Client: The target is the core-binding (CB) domain-containing protein from a Rickettsiales bacterium.

Target sequence: MKRINVNEILKKILNNWIEWINFEKRLSAQTLKAYCSDLNLFISHLQIYKNKEIELSDFESLHQTDLTSWFFSRIRDGNSHRSNARALSSIKSFIYFLLKKKKNKKFNFFEPKRTQVC

Starting minibinder: SENMLETILFRLEVIAVVAEAASGNSDGEKKKKKLLASKTPAQREAFFKFGSDLYKEFVKEIKKKKN

Consultant: Every structure here, and every verdict on whether binding rises, falls or holds, is computed rather than measured.

Client: Suppose the binder takes N3S, R11Q and F58I. N3 has no steady contact, R11 rests on target Q64, and F58, in helix 3, lies against target F71, F72 and I75. Is that a predicted upgrade?

Consultant: Yes, a predicted upgrade, and this mutant becomes the current lead. S3 stays free, while Q11 and I58 keep their predecessors' partners. Isoleucine may fit that hydrophobic patch more comfortably, but the contacts don't explain the gain.

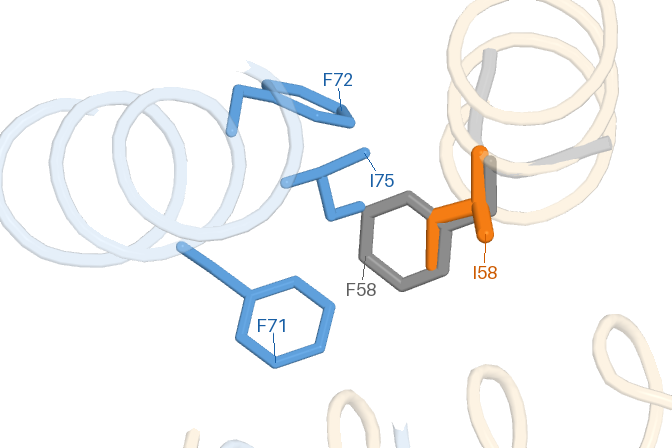
F58I beside target F71, F72 and I75, with the old side chain gray, the new one orange and target residues blue. In every panel, a dashed line is a polar contact in that particular model; the text goes by what most predictions agree on, which may be fewer bonds.

Client: Categorise E2W, I8W and N25A. In helix 1, E2 touches target L99, K102 and K103, and I8 touches target L62 and I95. N25 is a loop residue with no steady partner.

Consultant: Predicted to be affinity-reducing. W2 only grazes target L99 and K102, W8 additionally reaches F42 and L67, and A25 stays free. Losing an acid beside lysines may hurt, as may the bulk at position 8.

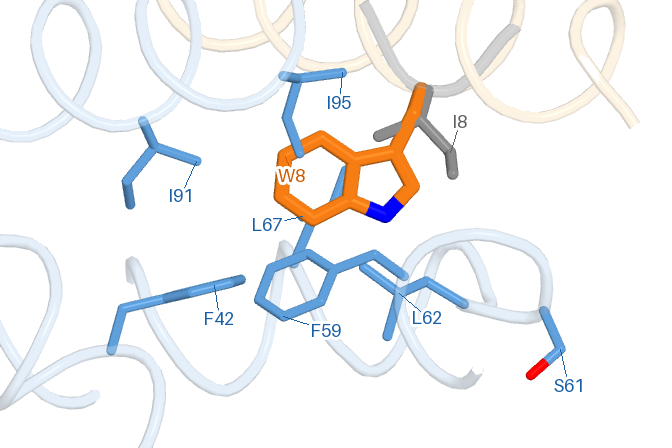
I8W among target F42, L62, L67 and I95.

Client: Evaluate L12P, E20D and I58L. L12 sits against target L67, I91 and K92, E20 hydrogen-bonds to target H81, and I58 covers the F71, F72 and I75 patch.

Consultant: A far worse binder by prediction, with no reliable placement on the target. Proline is the likeliest cause, since it lacks the backbone hydrogen donor needed in the middle of helix 1.

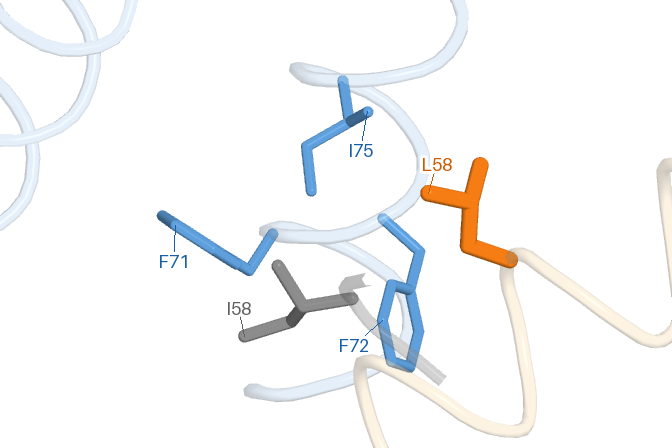
I58L laid onto the earlier design's pose, near target F71, F72 and I75.

Client: Do I8V, I15T and K65I improve affinity? I8 meets target L62 and I95, I15 meets target L67, F71 and L88, and K65 hydrogen-bonds to the backbone of target R76.

Consultant: No, computed affinity is about steady, so the current lead stays. V8 keeps both partners, T15 loses L67, and I65 trades the hydrogen bond for packing against I75 and R76. Valine and threonine branch like isoleucine, which may explain the tolerance.

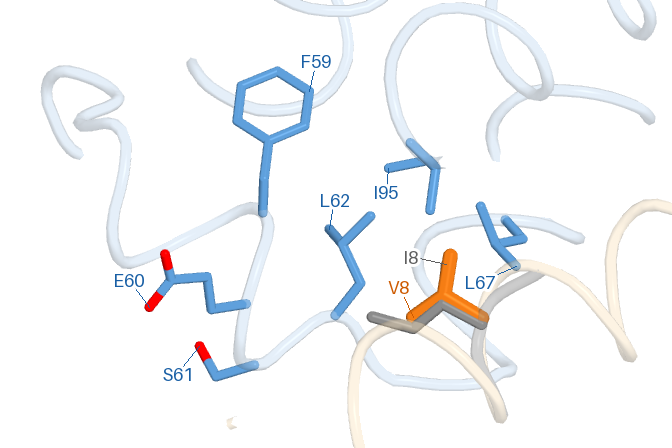
I8V near target L62, L67 and I95.

Client: How does E6Y, L54I and I58S compare with the current lead? E6 touches target L99 and forms a salt bridge with K103. L54 rests on target F72, and I58 on F71, F72 and I75.

Consultant: It is predicted to fall short. Y6 keeps L99 and hydrogen-bonds to K103, but I54 and S58 only brush the target. Small, polar serine probably leaves the hydrophobic patch poorly covered.

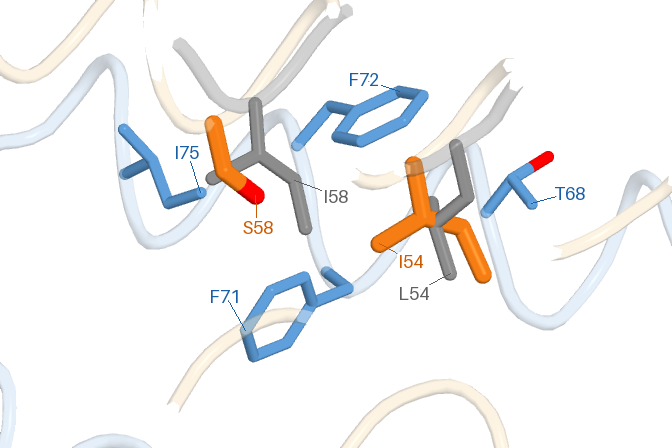
I58S and L54I facing target T68, F71, F72 and I75.

Client: Would A16P, S23E and F50K be an upgrade? A16 grazes target L88, S23 touches target H81, and F50 lies on target Q64 and T68.

Consultant: No, a modelled downgrade. P16 meets F71 and L88, and E23 hydrogen-bonds to H81, but K50 hardly reaches Q64, and binder L54 and E57 leave target F72. Proline may distort helix 1, while lysine lacks the ring's broad packing face.

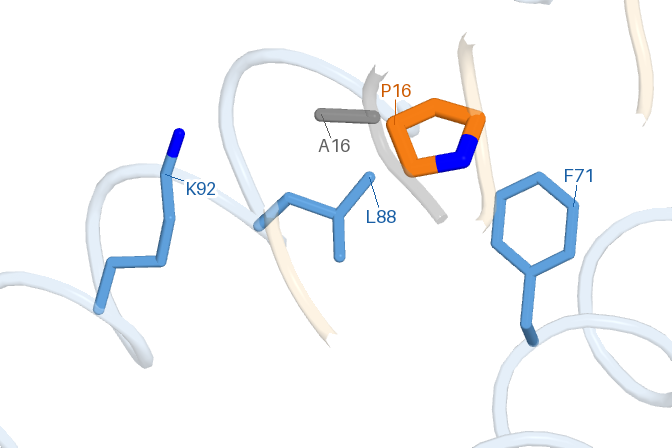
A16P near target F71, L88 and K92.

Client: Categorise Q11E, L12Y and I15Y. Q11 touches target Q64, L12 touches target L67, I91 and K92, and I15 touches target L67, F71 and L88.

Consultant: Strongly affinity-reducing in the prediction, which finds no dependable pose. Tyrosines on successive helical turns may crowd each other and push hydroxyls into a greasy surface.

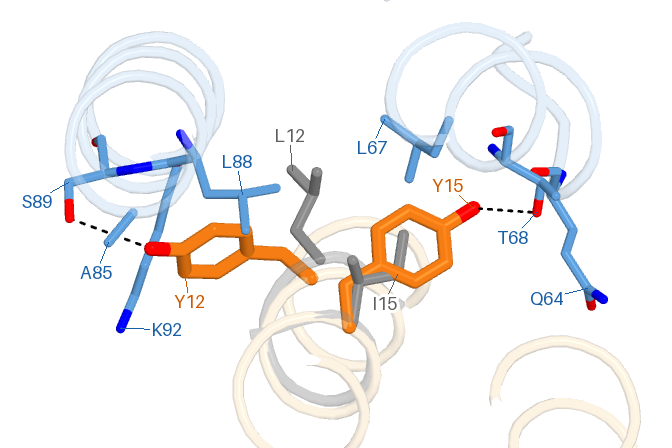
L12Y and I15Y with target Q64, L67, L88 and K92.

Client: Evaluate E2W, I8L and F50Q. E2 lies by target L99, K102 and K103, I8 by target L62 and I95, and F50 by target Q64 and T68.

Consultant: A much worse binder, as computed. W2 moves onto target E60, I95, L98 and L99, L8 shifts to Q64 and L67, and Q50 has no steady partner. The changed partners suggest that helix 1 has slipped from its seat.

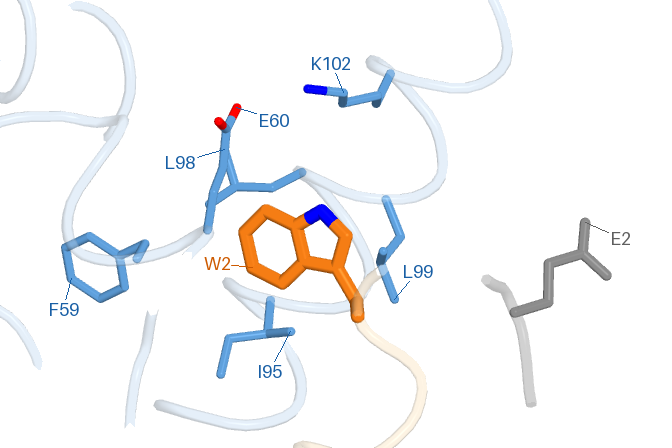
E2W with the old binder laid onto the new pose, near target E60, I95, L98 and L99.

Client: Do L5V, E6Q and K65S improve affinity? L5 spans target E60, I95, L98, L99 and K102. E6 touches target L99 and pairs with K103, and K65 bonds to the target's R76 backbone.

Consultant: No, predicted affinity hardly moves, and the current lead stands. V5 keeps only E60 and L99, Q6 loses the salt bridge, and S65 just skims I75. These polar links at the edges are probably dispensable, since water competes for them.

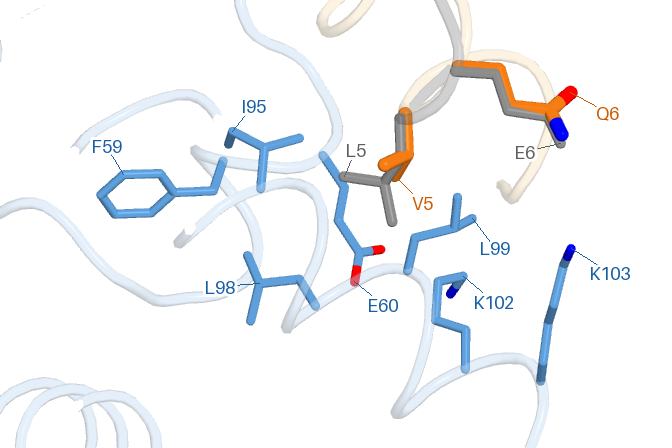
L5V and E6Q beside target E60, L99 and K103.

Client: How does I8Y, L12W and E20W compare? I8 contacts target L62 and I95, L12 contacts target L67, I91 and K92, and E20 bonds to target H81.

Consultant: It falls far short in the prediction. Y8 adds L67, W12 adds F42, W70 and L88, bonding to the L88 backbone, and W20 trades H81 for A85. Binder L5 loses target I95 and L98, so the large rings may be levering the helix away.

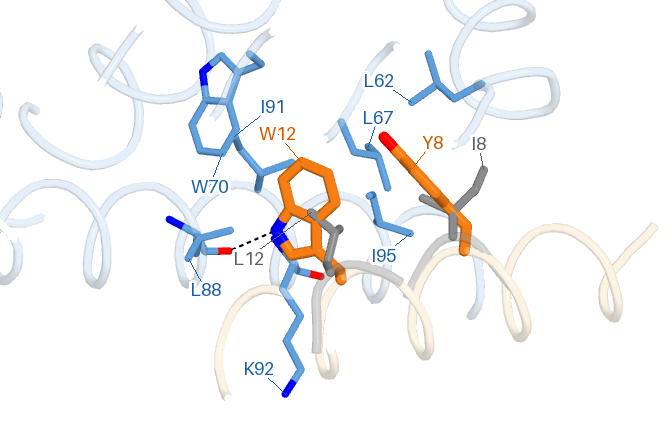
L12W and I8Y among target L62, L67, W70, L88 and I95.

Client: Are I15F, I58V and E61D an upgrade? I15 meets target L67, F71 and L88, I58 meets target F71, F72 and I75, and binder E61 meets F72.

Consultant: No, a large predicted downgrade. F15 adds T68, but V58 keeps only F71, and D61 moves to I75. Crowding in helix 1 and thinner coverage by helix 3 could both contribute.

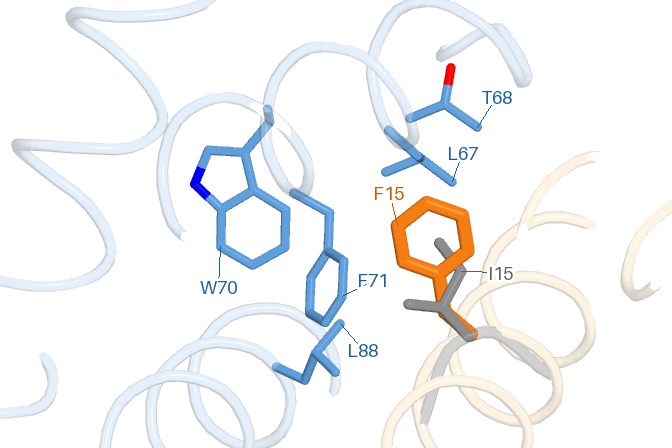
I15F near target L67, T68, F71 and L88.

Client: Categorise L12W, I15F and E20S. L12 and I15 share target L67, with L12 also on I91 and K92 and I15 on F71 and L88. E20 bonds to target H81.

Consultant: Affinity-reducing, as modelled. W12 again reaches F42 and W70 and bonds to the L88 backbone, F15 adds T68, and S20 loses H81. Binder L5, Q11 and F50 also shed contacts, so the added bulk may come at the expense of the surrounding fit.

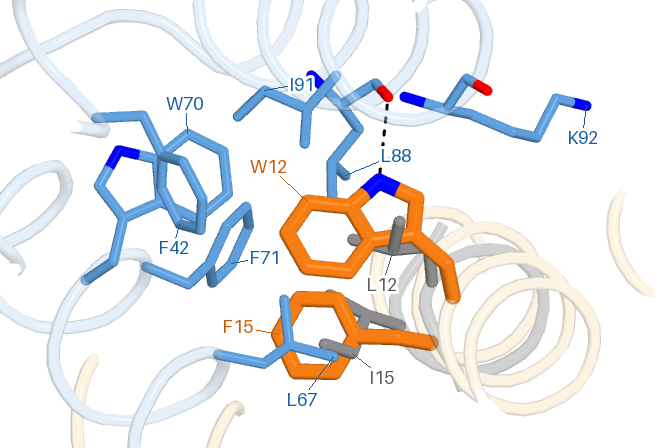
L12W and I15F with target F42, L67, W70, F71 and L88.

Client: Evaluate I15D, F50L and L54F. I15 rests on target L67, F71 and L88, F50 on target Q64 and T68, and L54 on target F72.

Consultant: Predicted to be a far worse binder, with no trustworthy pose. Aspartate is the main suspect, because burying a charge among hydrophobic side chains is costly.

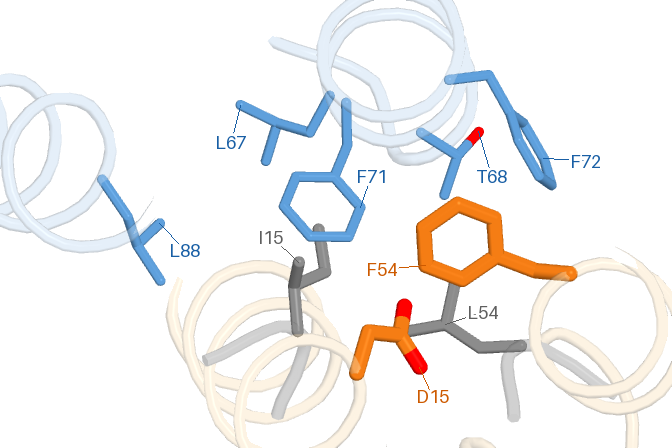
I15D and L54F by target L67, F71, F72 and L88.

Client: Do E20K, F50Y and E61W improve affinity? E20 bonds to target H81, F50 touches target Q64 and T68, and E61 touches target F72.

Consultant: No, computed affinity drops. K20 loses H81, Y50 keeps its partners, and W61 leaves F72 for I75 and R76, while binder K65 loses its backbone bond. Giving up both H81 and F72 contacts may outweigh the new packing.

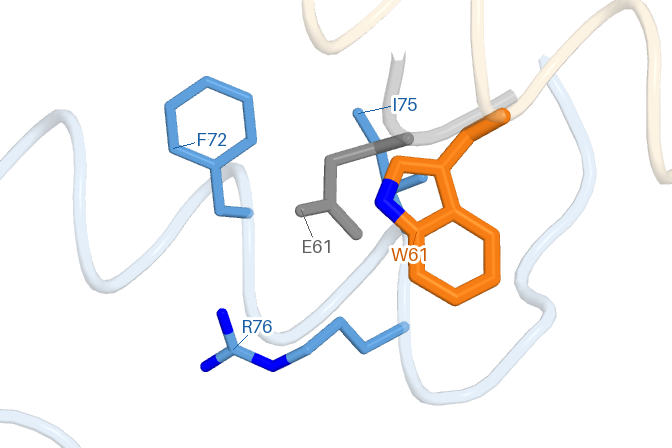
E61W near target F72, I75 and R76.

Client: How does L12I, E20L and S23R compare? L12 touches target L67, I91 and K92, while E20 and S23 both meet target H81, E20 through a hydrogen bond.

Consultant: It is predicted to match the current lead closely and does not replace it. I12 keeps those partners and adds L88. L20 scarcely touches H81, but R23 now hydrogen-bonds to it, which may compensate.

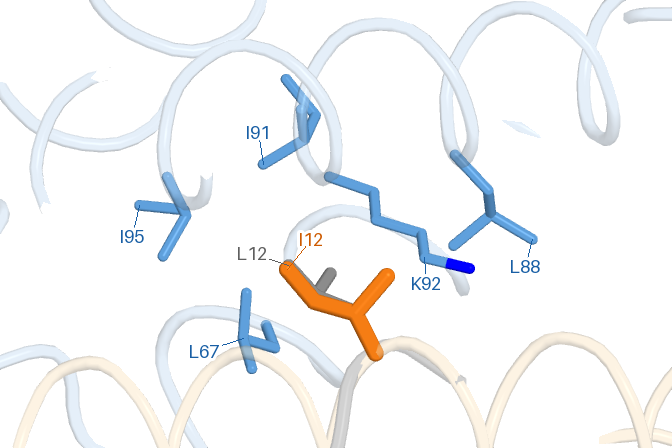
L12I among target L67, L88, I91 and K92.

Client: Would L12F, E57K and E61L be an upgrade? L12 sits on target L67, I91 and K92, and both glutamates touch target F72.

Consultant: Yes, a predicted upgrade, making this the current lead. F12 adds F42, W70 and I95, K57 keeps F72, and L61 spans F72, I75 and R76. Phenylalanine may fill the pocket without tryptophan's bulk or tyrosine's hydroxyl, and leucine plausibly suits the greasy patch better than an acid. No mutant separates their contributions.

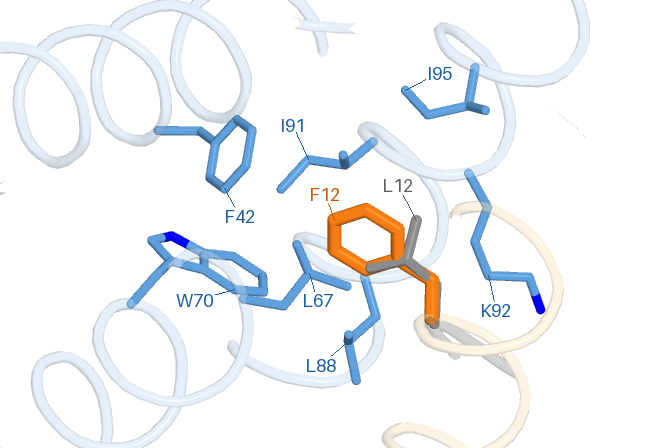
L12F among target F42, L67, W70, I91, K92 and I95.

Client: Categorise M4Q, F12I and L61E. M4 grazes target E60 and S61. F12 contacts target F42, L67, W70, I91, K92 and I95, and L61 contacts target F72, I75 and R76.

Consultant: Affinity-reducing by prediction. Q4 only brushes E60, I12 loses F42, W70 and I95, and E61 loses R76. This supports a role for F12, L61 or both.

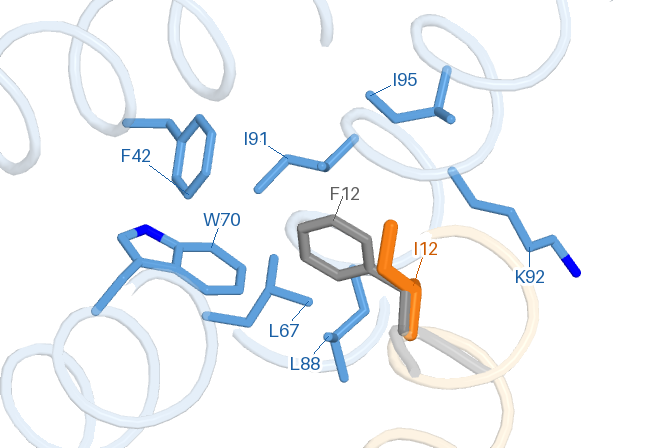
F12I near target F42, L67, W70, I91 and I95.

Client: Which design is best overall?

Consultant: The one carrying N3S, R11Q, F58I, L12F, E57K and E61L, which is predicted to bind better than the start, with a confidently modelled interface.

Final sequence: SESMLETILFQFEVIAVVAEAASGNSDGEKKKKKLLASKTPAQREAFFKFGSDLYKKIVKLIKKKKN

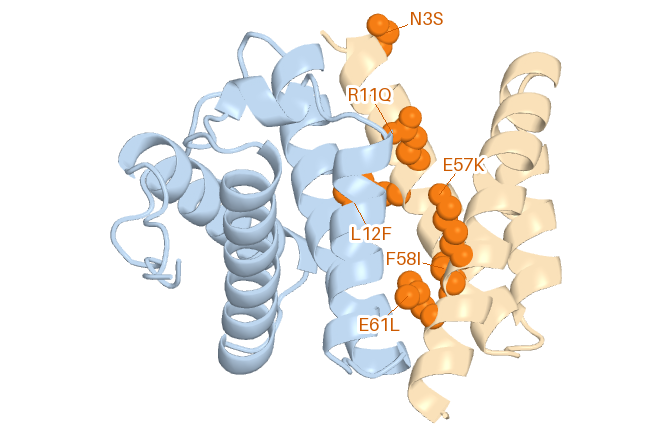
The final complex, with the target pale blue, the binder pale orange and side chains that differ from the start as orange spheres.

Client: What does this target want from a binder?

Consultant: The predictions favor well-fitted hydrophobic side chains on two helices, though every mutant combines mutations, so individual preferences are inferences. On helix 1, they favor phenylalanine at 12, reaching target F42 and W70, flanked by compact branched residues at 8 and 15, with L5 and L9 extending the strip. On helix 3, they favor F50 over target Q64 and T68, and L54, I58 and L61 over the F71, F72 and I75 patch. A hydrogen bond to target H81 from position 20 or 23 seems worth keeping, while those from 6 and 65 look optional.

They disfavor proline within helix 1, aromatic rings at 8 or 15, tryptophan or tyrosine at 12, a charge at 15, tryptophan at 2, shrinking I58 and replacing F50.